Researcher: How does a binder grip a surface where greasy side chains lie among charges and exposed backbone? That is the problem at this site, a patch of helices and loops on a bacterial DUF2769 domain-containing protein.

The target sequence is: MPRVEYNQDNAQKCQCGVCPVQTQSECVKNLMMKMKQMKAQMEQTPENKMPEPKDMPGLYCAIGKAYCQDLDPTKGCVCPTCDVWKENNLKSKYYCQKGNAEVIG

The starting minibinder, 80 residues long, is: SPLRFSPEQRRIIRELIRELERARSPEEIERILERYERRLRDVPPEKRERMFYIIRMILNSPGSSHPFKIRIIQWIFLRN

Computed backbone of the complex, before any changes:
Amino acid sequence: MPRVEYNQDNAQKCQCGVCPVQTQSECVKNLMMKMKQMKAQMEQTPENKMPEPKDMPGLYCAIGKAYCQDLDPTKGCVCPTCDVWKENNLKSKYYCQKGNAEVIG
Amino acid sequence: SPLRFSPEQRRIIRELIRELERARSPEEIERILERYERRLRDVPPEKRERMFYIIRMILNSPGSSHPFKIRIIQWIFLRN
Repeated sequence: MPRVEYNQDNAQKCQCGVCPVQTQSECVKNLMMKMKQMKAQMEQTPENKMPEPKDMPGLYCAIGKAYCQDLDPTKGCVCPTCDVWKENNLKSKYYCQKGNAEVIG
Repeated sequence: SPLRFSPEQRRIIRELIRELERARSPEEIERILERYERRLRDVPPEKRERMFYIIRMILNSPGSSHPFKIRIIQWIFLRN
């Protein structure tokens, strides 16, 4: 398996949703709204679908650099407080800017 | 050893991903993987083995469509 799996269990634990690096991004806000709309429609389609990686405003440690270009890396990364980070023994930060755990650890 | 590749190796990986995307059977997938393992023989063996292990595990996982699995592989190895 890859070091961090791209799945719903990890998505539920992911702390990127409250990370200051991305919370002021207009691009990320739009992705969050898109995800809310998709979730509201899930009762009409089969369950457990993860978004395409480019549309996921999180789990950057699993898939790599954020597609959105307006994140603020001068803000404090919260990865060390994240259960996905802890459970997978990750050691780096700012995966949204630097790459996935296979690349940076 | 991070999974970083030279420009030529990245070109070969893009070709691999295109072929996997078009593949229509498990047998065709395995033939493609074996061919590309040979084409990437200049990648250190531990990195090459890690890469193809991850690819096989993703492609064999339950619950996701083939096109989606290809996108995950592309992101892990090419988007980074």

Modeller: It has to cover the nonpolar parts while giving partners to the polar groups it takes out of water. Every structure and binding outcome here comes from computation rather than experiment. Each round is compared with the parent, the best design so far.

Researcher: Would P2→A + R79→N in the binder be expected to raise or lower binding?

Modeller: Raise it, most likely, and this becomes the parent. Both positions are in loops. A2 rests against target V103 as proline did. R79's hydrogen bond to the backbone of target A66 gives way to one from N79 to the backbone of target K65, while binder N80 loses its backbone bond with target N100. Neither mutation can be credited alone.

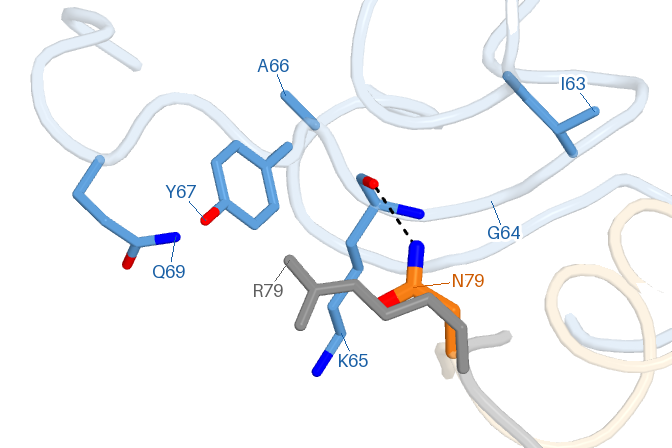
R79→N beside target K65 and A66, with the old side chain gray, the new one orange and target residues blue. Throughout, dashed lines are the polar contacts of just the one model drawn; the text goes by what most predictions agree on, which may be fewer bonds.

Researcher: Does the I76→N variant outperform the parent?

Modeller: No, it is predicted to underperform badly, with no reliable bound arrangement. I76, in binder helix 4, hydrogen-bonds to target N100 through its backbone. Asparagine could do that too, so the cost may lie in placing a polar side chain where a nonpolar one fits.

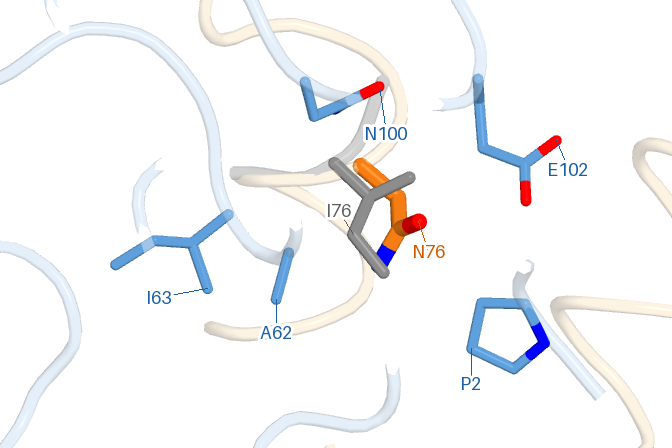
I76→N laid onto the parent's pose, near target I63, N100 and E102.

Researcher: Does A2→F + Y53→L make the binder stickier?

Modeller: No, far less sticky in the prediction, and its placement is uncertain. In the parent, Y53 in helix 3 lies against target M1 and hydrogen-bonds to its backbone. Leucine lacks the hydroxyl for that, though a bulky F2 beside target V103 could also be responsible.

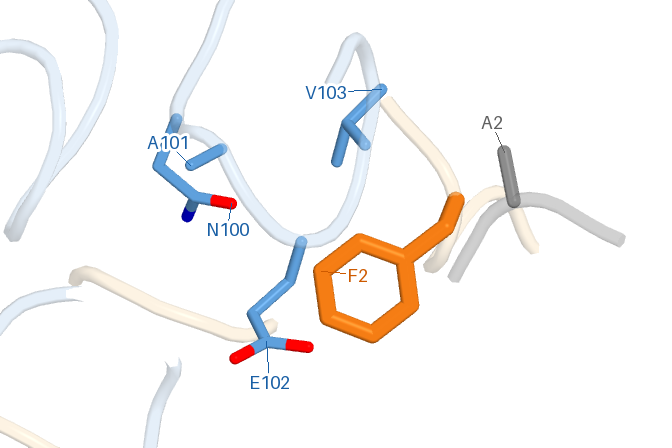
A2→F superimposed on the parent's pose, beside target E102 and V103.

Researcher: Would I72→K raise or lower predicted binding?

Modeller: Lower it sharply, most likely. I72, in helix 4, nestles against the rings of target Y6 and P53. The variant has no dependable pose, but burying a charge between those rings would plausibly be costly.

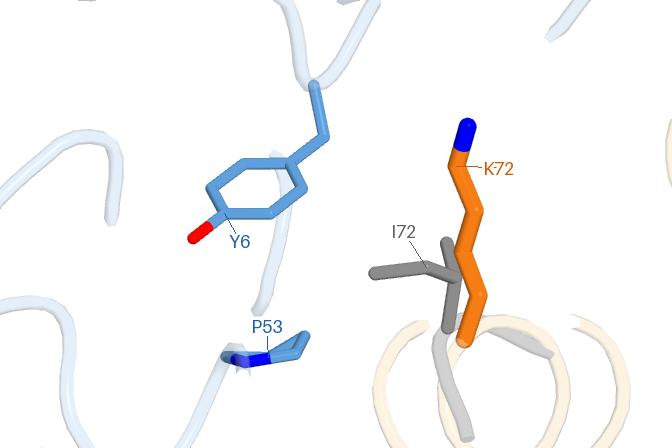
I72→K with target Y6 and P53.

Researcher: Does R4→K + R71→P outperform the parent?

Modeller: No, its computed binding is far worse, and no convincing complex emerges. The parent's loop residue R4 touches target V103, while R71 forms a salt bridge with target E52. Proline removes that charge and may distort helix 4, although its effect cannot be separated from the lysine's.

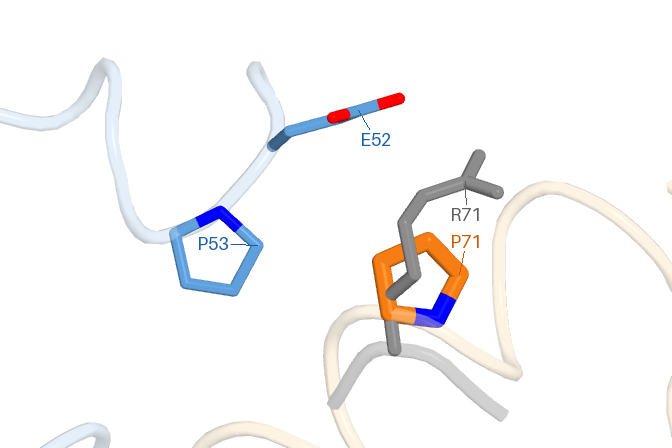
R71→P with target E52 and P53.

Researcher: Is the binder stickier with N79→D?

Modeller: No, it is predicted to be much less sticky, without a settled pose. N79's amide can donate a hydrogen bond to the backbone of target K65. Aspartate has nearly the same shape but cannot donate, and its charge would probably sit poorly beside a backbone carbonyl.

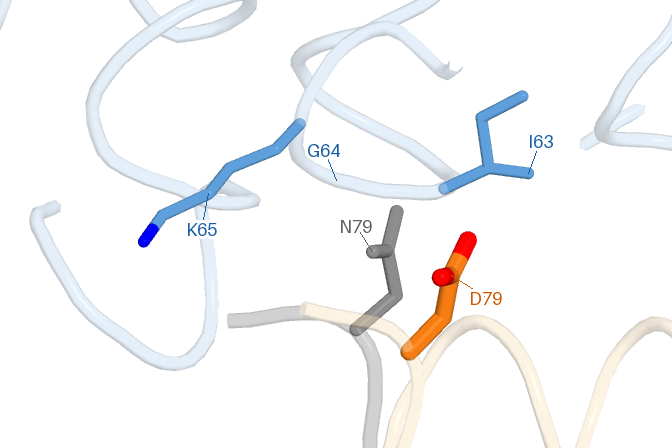
N79→D laid onto the parent's pose, near target I63, G64 and K65.

Researcher: Should we expect M57→Y to raise or lower binding?

Modeller: Raise it, most likely, and the mutation is carried forward. M57, in helix 3, contacts only target M1. Tyrosine keeps that contact, extends to target P2 and E5, and hydrogen-bonds to E5. It seems to suit this mixed surface by offering a ring to the nonpolar residues and a hydroxyl to the acid.

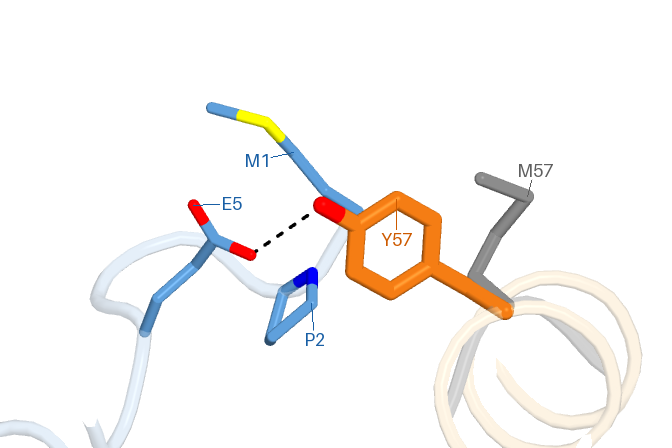
M57→Y with target M1, P2 and E5.

Researcher: Does R50→L outperform this new parent?

Modeller: No, it falls far short in the prediction and cannot be placed reliably. R50, in helix 3, ties two parts of the target together through a hydrogen bond to the M1 backbone and a salt bridge with E102. Leucine's side chain can make neither, which probably explains the loss.

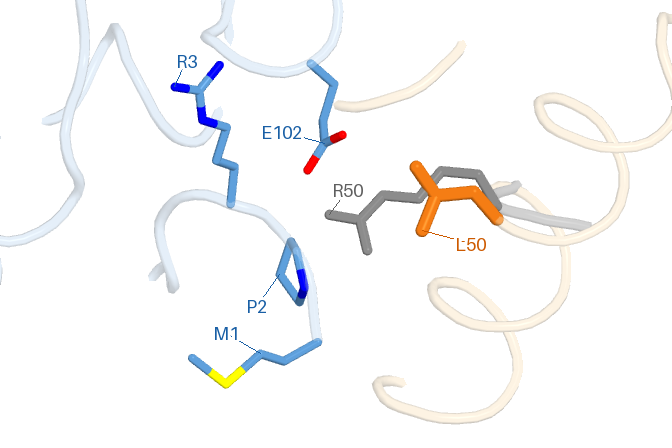
R50→L superimposed on the parent's pose, near target M1 and E102.

Researcher: Does L3→F make the binder stickier?

Modeller: No, less sticky, as modelled. Loop residue L3 lies against target E102, and their backbones share a hydrogen bond. Phenylalanine keeps the packing but loses the bond, perhaps because fitting the ring shifts the loop.

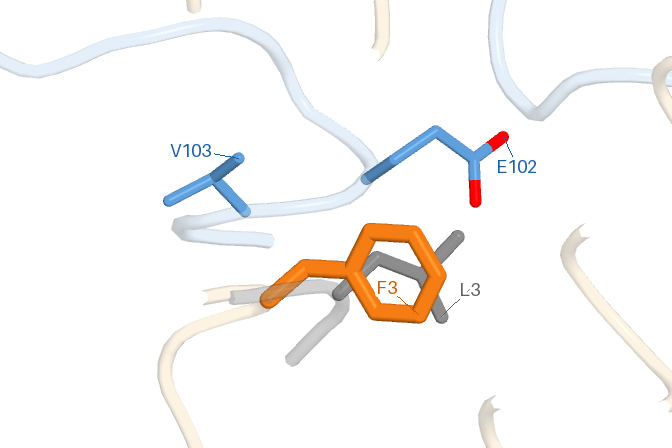
L3→F with target E102 and V103.

Researcher: Would Y57→I + F68→W be expected to raise or lower binding?

Modeller: Lower it greatly, most likely. I57 reaches only target M1, giving up target P2 and E5 along with the hydrogen bond. W68, in helix 4, meets the same target residues as F68: Y6, M50, P51 and E52. The visible loss is at position 57, but the larger ring may cost something too.

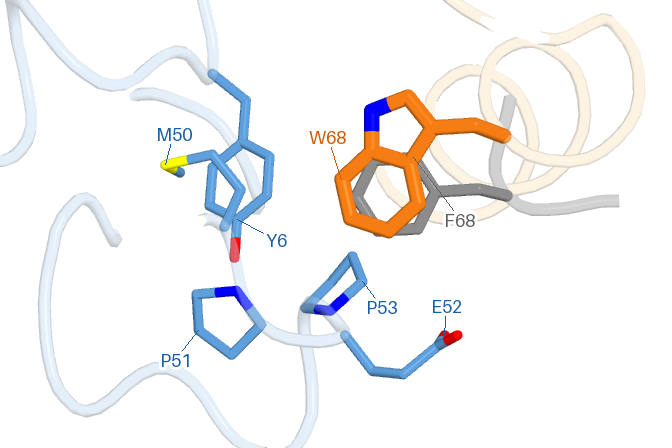
F68→W with target Y6, M50, P51 and E52.

Researcher: Does the R50→P variant outperform the parent?

Modeller: No, it is predicted to do far worse, with no trustworthy pose. Like leucine, proline cannot replace arginine's bonds to target M1 and E102, and it may also disturb helix 3.

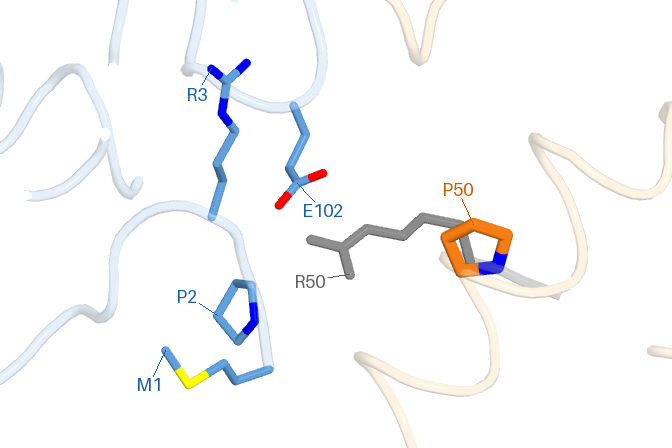
R50→P laid onto the parent's pose, near target M1 and E102.

Researcher: Does Y57→L + I72→V make it stickier?

Modeller: No, much less sticky by the computation. L57 retains target M1 and P2 but loses target E5. V72 still meets target Y6 and P53, and binder W75 gains contact with target I63. The missing hydrogen bond to E5 is again a suspect, though the smaller valine may also fill its space less well.

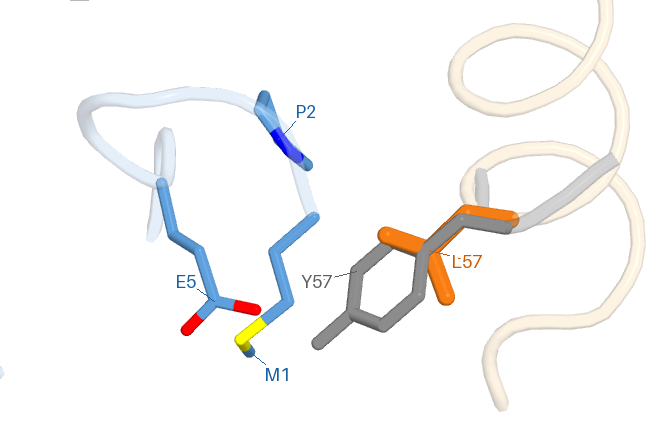
Y57→L with target M1, P2 and E5.

Researcher: Would L3→M + F68→S raise or lower predicted binding?

Modeller: Lower it, most likely. M3 adds contact with target V103 but loses the backbone bond to target E102. S68 only grazes target E52, leaving the target's Y6, M50 and P51 without the ring that covered them. Either loss could contribute.

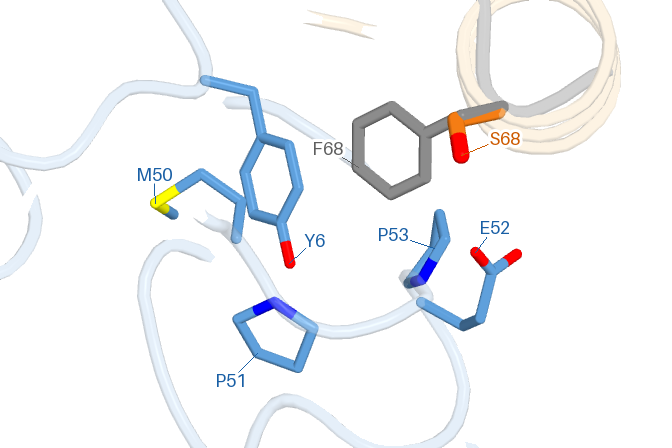
F68→S with target Y6, M50, P51 and E52.

Researcher: Does A2→R outperform the parent?

Modeller: No, they are predicted to perform alike, so the parent stays. In this parent A2 only brushes target E102 and V103. Arginine does the same and skims target G105, suggesting a peripheral position with little to grip.

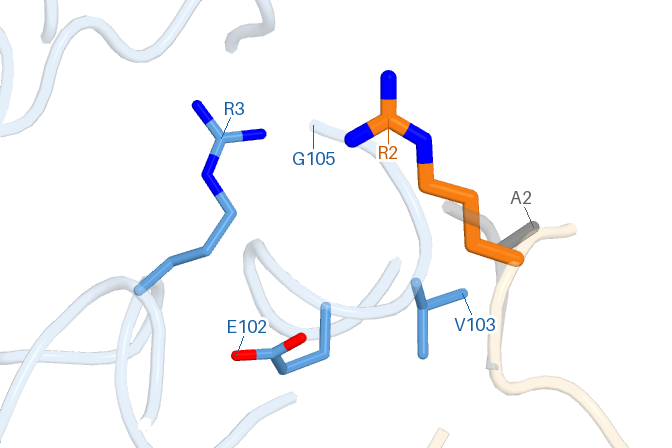
A2→R with target E102, V103 and G105.

Researcher: Is the binder stickier with F68→K?

Modeller: No, it is modelled as far less sticky, and how it would sit is unclear. A flexible, charged lysine is probably a poor substitute for a ring against target Y6, M50 and P51, even with the target's acidic E52 nearby.

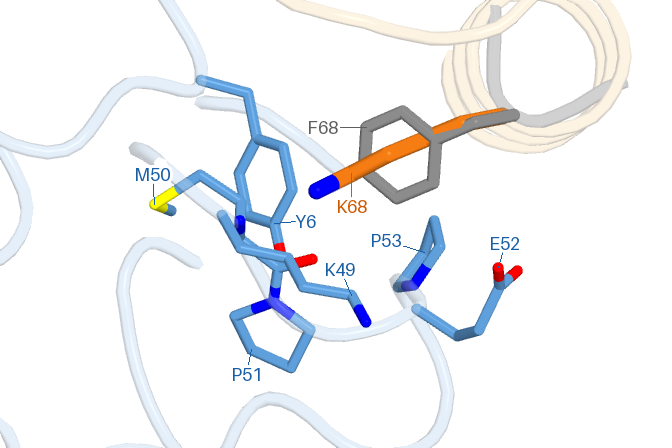
F68→K superimposed on the parent's pose, near target Y6, M50, P51 and E52.

Researcher: Would L3→F + W75→Y be expected to raise or lower binding?

Modeller: Neither; predicted binding is about unchanged, and the parent is kept. F3 again loses the backbone bond to target E102. In helix 4, Y75 keeps tryptophan's contacts with target P53 and K54 but trades target Y67 for I63. Binder N79 gains a hydrogen bond to that isoleucine's backbone, while binder F68 loses target P51. Since L3→F alone does worse, tyrosine appears to compensate here.

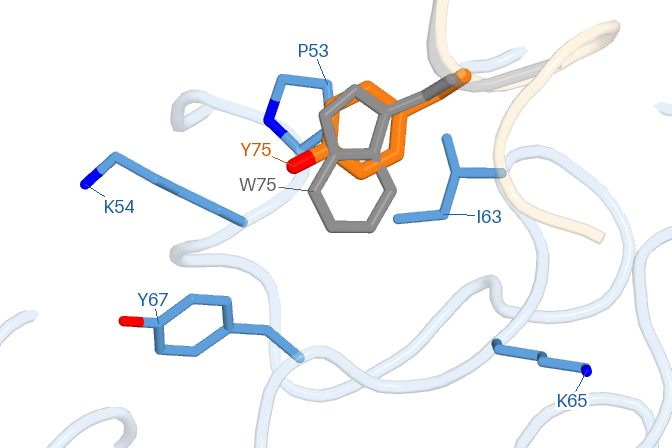
W75→Y with target P53, K54, I63 and Y67.

Researcher: Does I72→M + I76→F outperform the parent?

Modeller: No, their computed binding is similar, and neither mutation is kept. M72 holds target Y6 and P53 and adds target I63, which binder W75 now touches too. F76 keeps the backbone bond to target N100 and lies against target P2, N100 and E102. Binder Y57 loses its packing against target E5, but the contacts do not clearly explain why the additions bring no gain.

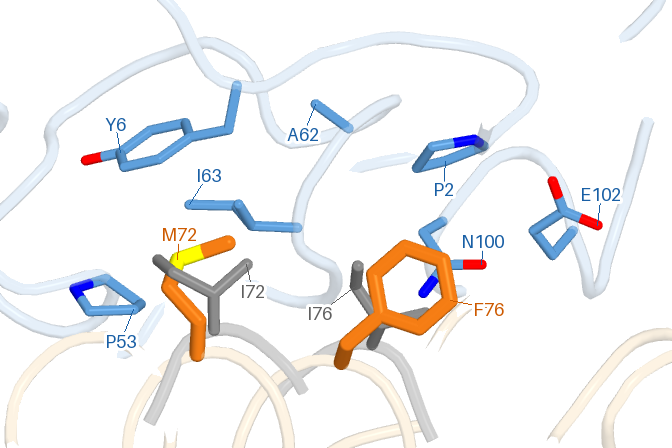
I72→M + I76→F with target P2, Y6, P53, I63, N100 and E102.

Researcher: With Y57 now in the parent, does N79→D make the binder stickier?

Modeller: No, it is again predicted to be far less sticky. This time there is a pose to read: D79 loses the hydrogen bond to the backbone of target K65 and hardly reaches that residue. That fits the idea that this position needs a donor.

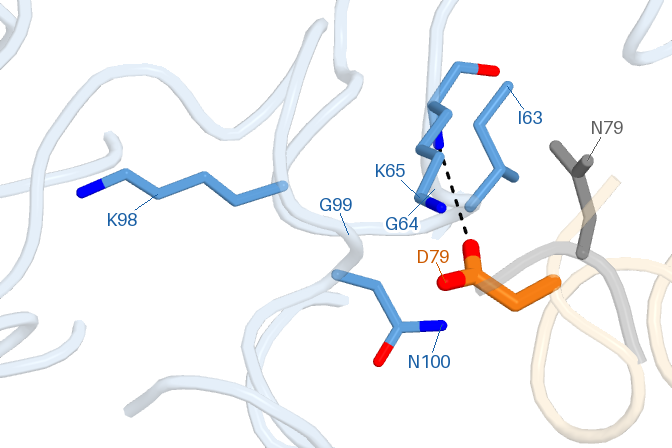
N79→D with target I63, G64, K65 and N100.

Researcher: Which design ranks highest overall?

Modeller: The one carrying P2→A + M57→Y + R79→N, which has a confidently modelled interface and far better predicted binding than the start.

Its sequence is: SALRFSPEQRRIIRELIRELERARSPEEIERILERYERRLRDVPPEKRERMFYIIRYILNSPGSSHPFKIRIIQWIFLNN

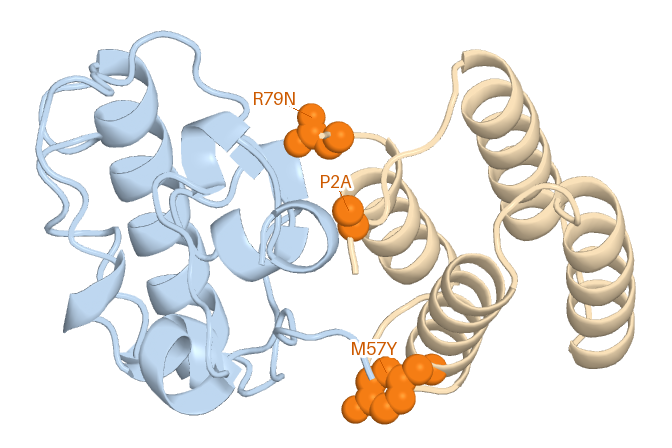
The whole final complex, with the target pale blue, the binder pale orange and side chains that differ from the start as orange spheres.

Researcher: So what does this target want from a binder?

Modeller: The predictions favor well-placed polar partners alongside nonpolar packing. On binder helix 3, that means arginine at 50 to bridge target M1 and E102, and tyrosine at 57 to cover target M1 and P2 while bonding to E5. Binder Y53 and R71 also look worth keeping, though each is changed only in a pair.

On helix 4, they favor phenylalanine at 68 against target Y6, M50 and P51, nonpolar residues at 72 and 76, and a ring at 75, where only tryptophan and tyrosine are compared. In the binder's loops, they favor leucine at 3, which preserves the backbone bond to target E102, and a donor such as asparagine at 79. Position 2 accepts alanine or arginine.

They disfavor lysine at 68 or 72, asparagine at 76, aspartate at 79, and leucine or proline at 50. Extra contact alone does not ensure better predicted binding, so each side chain should match the chemistry it faces.